The target is a bacterial Lrp/AsnC family transcriptional regulator: MDAVDRHILRLLQADGRRTNVDIAREVGLTPSPCLRRIRSLEERGFISGYSAVLNPVLLRRNLVINVEVELADQRRETMAAFEDAVLALDDVQACYLISGEADYLLTVAVADLDAYHKVFSEKLGELPGVTSIKSLITMKAVKEGRTLPV

The starting design is a 79-residue minibinder: SNKTAAEVARDIKKKYPGLAEIELEQDGVNYFLSLGFNAEGKRFEIILKLTEPNEKKADRILKAVLRFYDMLLKTYFDQ

The binder's third strand pairs with a target strand running from Thr131 to Ile137, with Met139 just beyond. Its second helix meets a target helix bearing Leu113, Asp114, Tyr116, His117 and Phe120. Throughout, residues numbered above 100 are the target's, and the rest are the binder's. Every structure and effect on binding here comes from computation, not experiment.

## F68Q

Phe68, on the binder's second helix, rests against the target's Leu113, Tyr116 and His117. Is binding lost with F68Q? Yes, predicted binding declines. Gln68 reaches only Leu113, and Phe44 loses contact with Ile133. A polar amide probably covers this largely hydrophobic patch poorly. The starting sequence remains the working design.

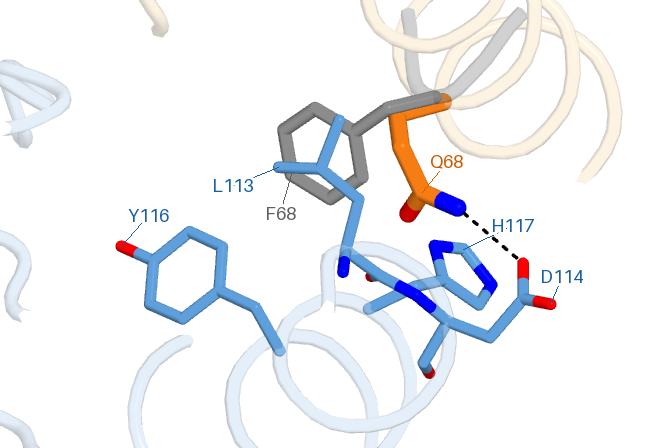
F68Q beside Leu113, Asp114, Tyr116 and His117, with the old side chain gray, the new one orange and target residues blue. Throughout, dashed lines are the polar contacts of just the one model drawn; a bond that most other predictions lack is treated as absent in the text.

## F44I

Phe44, on the pairing strand, touches Phe120 and Ile133. Is the effect of F44I on affinity positive, negative or null? Positive, by prediction, and this becomes the working design. Ile44 keeps only the Phe120 contact, so contacts alone don't explain the gain. Isoleucine's preference for strands may help.

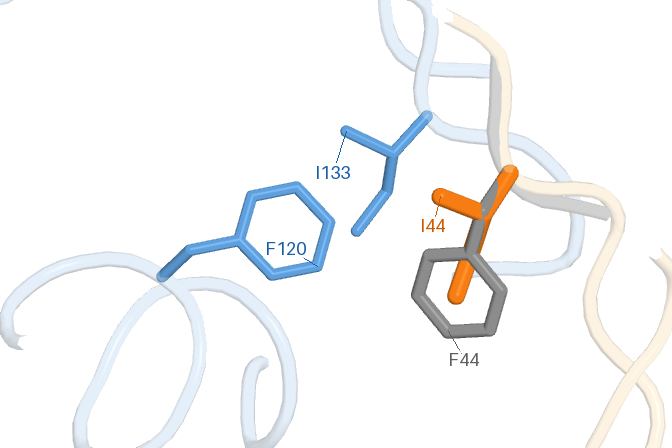
F44I beside the target's Phe120 and Ile133.

## E23S

Glu23, on the first strand, has no lasting contact with the target. Is E23S worth synthesizing for tighter binding? Probably not; predicted binding looks unchanged. Ser23 doesn't engage the target either, and the mutation is dropped.

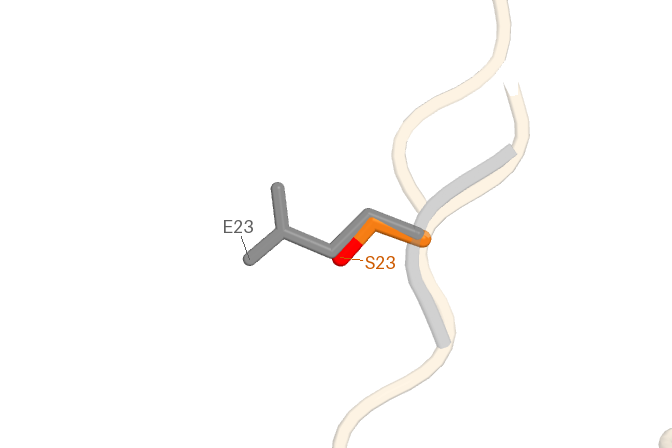
E23S, with no target residue close enough to draw.

## R43Y/I47T/F68Y

Arg43 and Ile47 both hydrogen-bond to the target strand through their backbones. Arg43 also touches Ser132, Ile47 lies against Lys134 and Leu136, and Phe68 covers the Leu113 patch. Does R43Y/I47T/F68Y cost binding? Yes, predicted binding falls sharply.

Both tyrosines keep their predecessors' contacts, while Thr47 keeps only its backbone bonds. Met71 loses a hydrogen bond to His117, and Leu72 stops touching that residue. New Lys42 contacts and a Glu45 salt bridge to Lys134 don't compensate. Lost packing at 47 or an awkward hydroxyl at 68 could be responsible, but the mutations can't be separated.

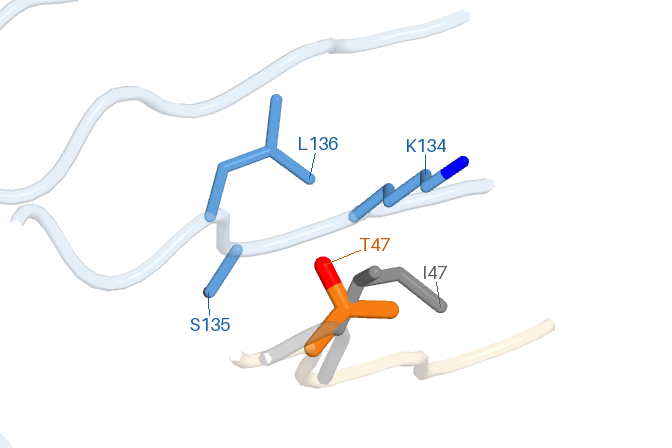
I47T beside the target's Lys134, Ser135 and Leu136.

## R43Q/A64R/M71N

Arg43 sits against Ser132, Ala64 grazes Leu113, and Met71 leans on His117. Does R43Q/A64R/M71N raise affinity, lower it or do neither? Neither, in the model, so the working design stands.

Gln43 and Arg64 make much the same contacts as before, while Asn71 retains only a backbone hydrogen bond to His117. Arg67's salt bridge to Asp114 disappears, but Lys42 gains Gly125 and Ile133, and Ile46 gains Ser135. The gains and losses may cancel.

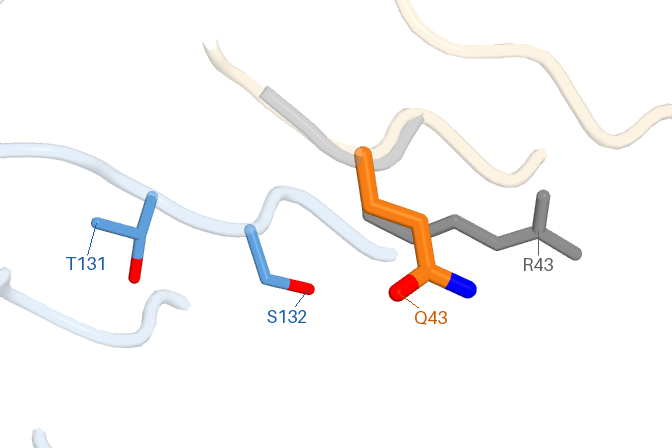
R43Q beside the target's Thr131 and Ser132.

## R43I

Besides touching Ser132, Arg43 pairs its backbone with Thr131 and Ile133. Is R43I worth making for tighter binding? No, it is predicted to bind far worse. The variant can't be placed reliably on the target, so there are no contacts to explain why. Branching next to the backbone may fit badly here, although isoleucine usually suits strands.

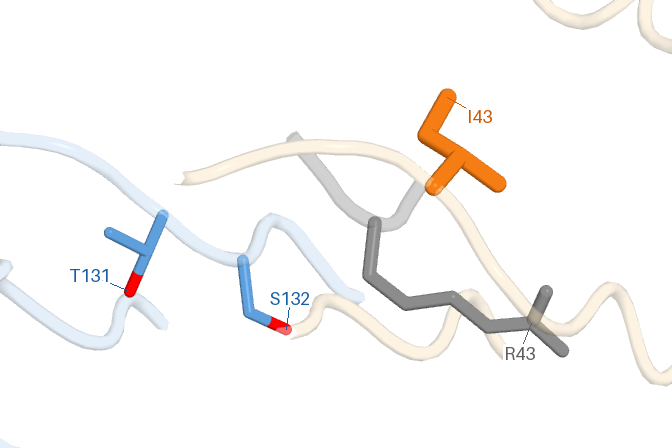
R43I laid onto the earlier design's pose, beside the target's Thr131 and Ser132.

## E45S/I47L/I61R

Glu45 touches Lys134, Ile47 touches Lys134 and Leu136, and Ile61, on the second helix, only brushes Met139. Is binding lost with E45S/I47L/I61R? No, it's predicted to be preserved, and the working design stays.

Ser45 keeps its backbone bonds to Ile133 and Ser135. Both it and Leu47 lose Lys134, and Leu47 also gives up the backbone bond to Ile137. Arg61 settles against Met139, perhaps offsetting these losses with its long aliphatic stem.

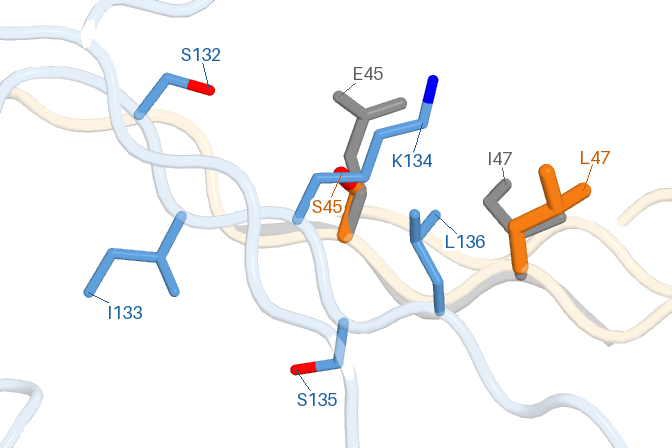
I47L and E45S along the target strand from Ser132 to Leu136.

## I47M/R67S/L72G

Ile47 lies over Lys134 and Leu136, Arg67 forms a salt bridge with Asp114, and Leu72 contacts His117 and Phe120. Is the effect of I47M/R67S/L72G positive, negative or null? Strongly negative for predicted affinity, with no dependable bound structure. L72G is a plausible culprit, since glycine removes a hydrophobic side chain and tends to destabilize helices, but it isn't tested alone.

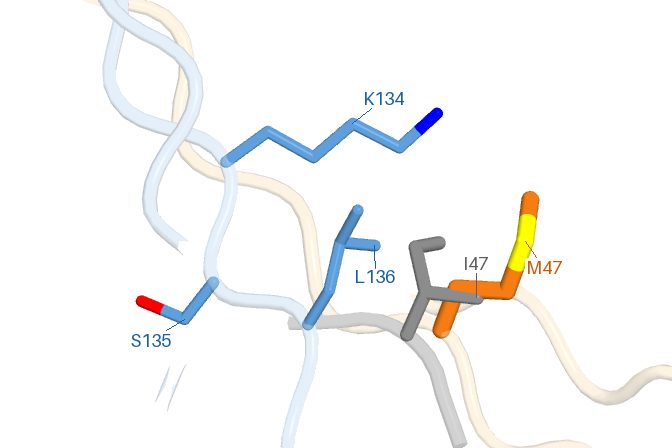
I47M beside the target's Lys134, Ser135 and Leu136.

## R43M

Arg43 still lies against Ser132. Does R43M merit synthesis as a tighter binder? Probably not; computed binding is about the same, and it isn't kept. Met43 preserves the backbone pairing and the Ser132 contact, while Leu48 picks up Ile137. The positive charge appears dispensable, and methionine, like glutamine, may fit because it is flexible and unbranched near the backbone.

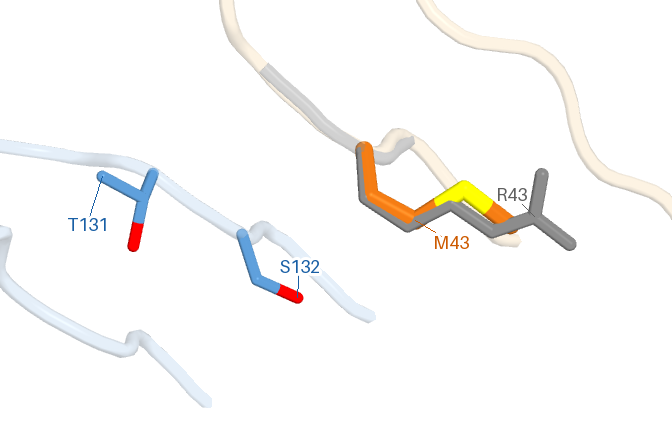
R43M beside the target's Thr131 and Ser132.

## D59Q/F68L/D70L

On the second helix, Asp59 and Asp70 have no persistent target partner, while Phe68 meets Leu113, Tyr116 and His117. Is binding lost with D59Q/F68L/D70L? No, predicted binding improves, and all three mutations join the working design.

Leu68 holds the same partners, suggesting that this patch needs a hydrophobic group but not a ring. Leu48 gains Ile137, and Leu50 gains Met139. Gln59 and Leu70 stay out of the interface, though both favor helices more than aspartate does. No single mutation can claim the credit.

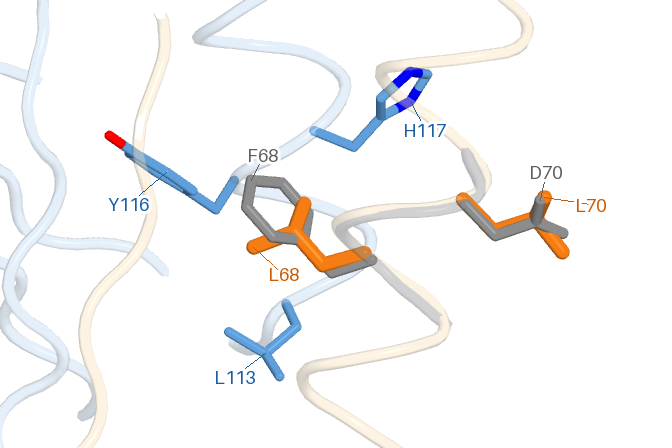
F68L and D70L, with the target's Leu113, Tyr116 and His117.

## E23S in a new background

Glu23 remains away from the interface in the updated design. Which way does E23S move affinity now? Neither way, according to the prediction. Ser23 again finds no target partner and is left out.

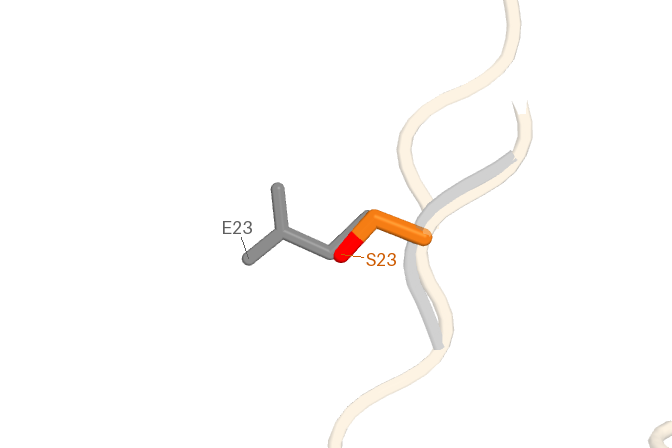
E23S, with no target residue within drawing range.

## L48V

Leu48, on the pairing strand, touches Ile137 and Met139. Is L48V worth synthesizing to tighten binding? Probably not; modelled binding holds level, so leucine stays. The shorter valine reaches only Met139, Ile47 loses its backbone bond to Ile137, and Ile61 leaves Met139. This end of the interface seems to have some slack.

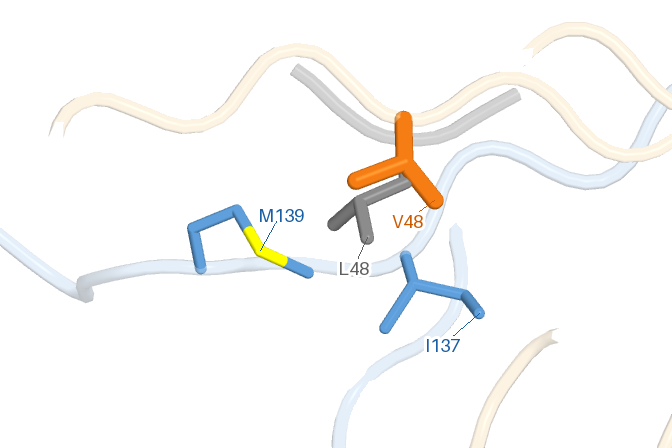
L48V beside the target's Ile137 and Met139.

## F32H/L62Q/K74S

Phe32, on the second strand, and Leu62 and Lys74, on the second helix, make no consistent target contact. Does binding suffer with F32H/L62Q/K74S? No, it's expected to hold steady. The replacements also stay clear of the target, which likely explains the result. None is carried forward.

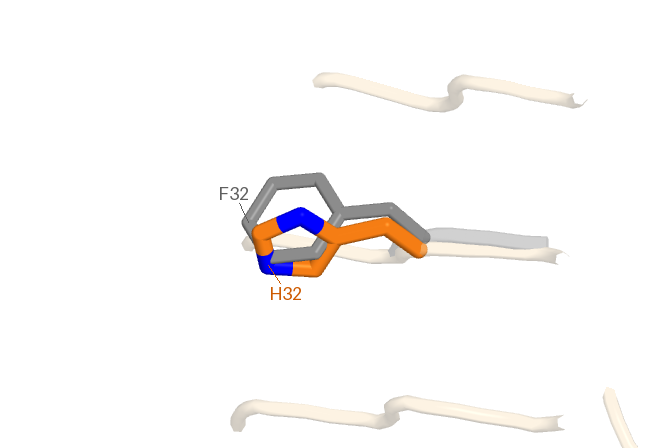
F32H, with no target residue near enough to show.

## L19K

Leu19 sits in a loop without a regular target partner. Is the effect of L19K on affinity positive, negative or null? Null, as computed, and it isn't adopted. Lys19 makes no stable contact either, so its charge presumably has nothing on the target to pair with.

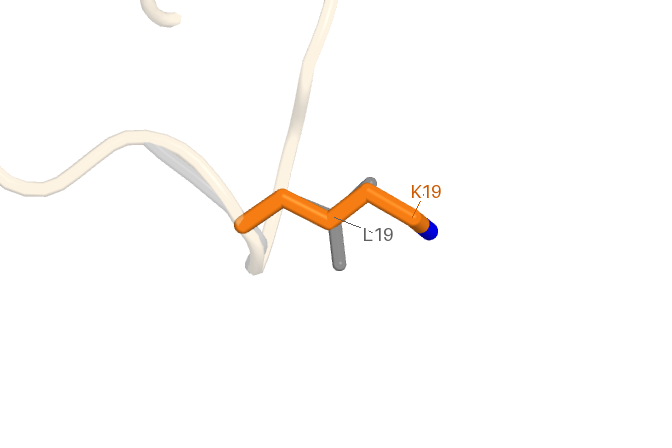
L19K, with no target residue close enough to appear.

## E7Q/L19K/N54D

Glu7, in the first helix, and the loop residues Leu19 and Asn54 all lie outside the interface. Is E7Q/L19K/N54D worth making for higher affinity? Probably not; predicted binding looks the same, and the working design stands. The new residues don't engage the target, so the altered charges are probably too remote to matter.

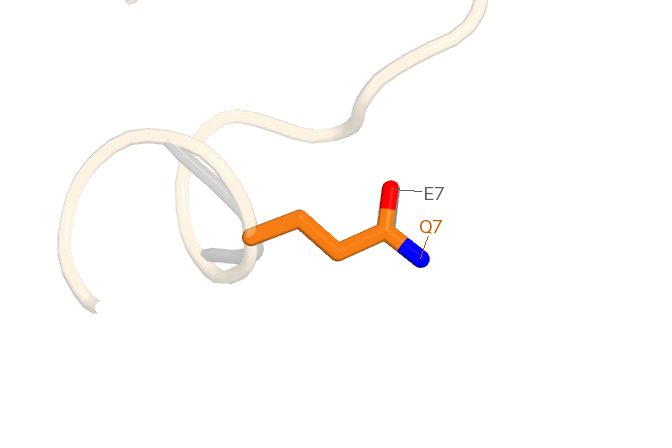
E7Q, with no target residue near enough to draw.

## E45P/I46Y/L72Y

Glu45 pairs its backbone with Ile133 and Ser135, Ile46 touches Ile137, and Leu72 meets His117 and Phe120. Is binding lost with E45P/I46Y/L72Y? Yes, predicted binding drops steeply, and no trustworthy complex emerges. Proline lacks the backbone NH used in strand pairing, and the tyrosines may crowd the interface. Any of them could contribute.

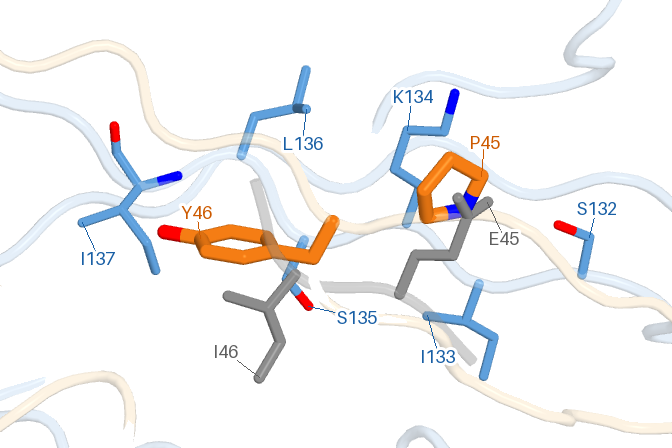
I46Y and E45P laid onto the earlier design's pose, along the target's Ser132 to Ile137.

## I44E

Ile44 rests on the ring of Phe120. What does I44E do to affinity? The predicted effect is strongly negative, and the variant is set aside. Glu44 still touches Phe120, but holding a carboxylate against a nonpolar ring probably means shedding water with little in return.

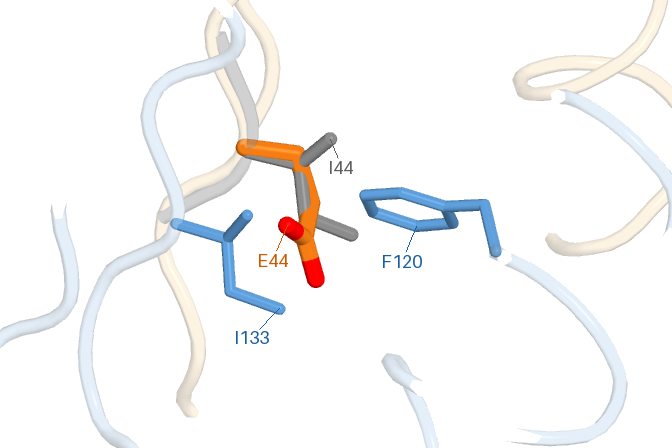
I44E beside the target's Phe120 and Ile133.

## What this target wants

The best design carries F44I/D59Q/F68L/D70L and is predicted to bind far better than the start: SNKTAAEVARDIKKKYPGLAEIELEQDGVNYFLSLGFNAEGKRIEIILKLTEPNEKKAQRILKAVLRLYLMLLKTYFDQ

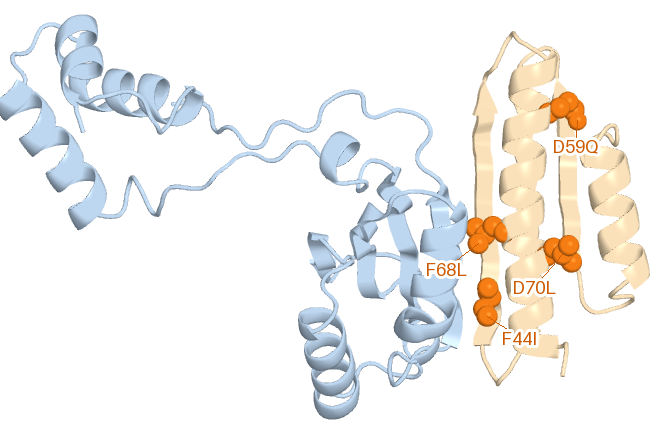
The final complex, with the target pale blue, the binder pale orange and side chains that differ from the start as orange spheres.

The predictions favor a binder strand whose backbone at 43, 45 and 47 pairs with the target's Thr131 to Ile137. Position 44 wants a hydrophobic side chain against Phe120, with isoleucine ahead of phenylalanine and far ahead of glutamate. Position 43 accepts flexible arginine, methionine or, in combination, glutamine, but not isoleucine. Aliphatic residues at 46, 47, 48 and 50 cover Leu136, Ile137 and Met139, with room for conservative swaps at 47 and 48.

On the helix, the favored design sets Leu68 against Leu113, Tyr116 and His117, and Leu72 against His117 and Phe120. Met71 and Thr75 hydrogen-bond to His117, while Arg67's salt bridge appears expendable. The predictions argue against glutamine at 68 and, less certainly because they come with other mutations, proline at 45, tyrosine at 46, threonine at 47, and glycine or tyrosine at 72. Variants confined to positions outside the interface leave predicted binding about where it is.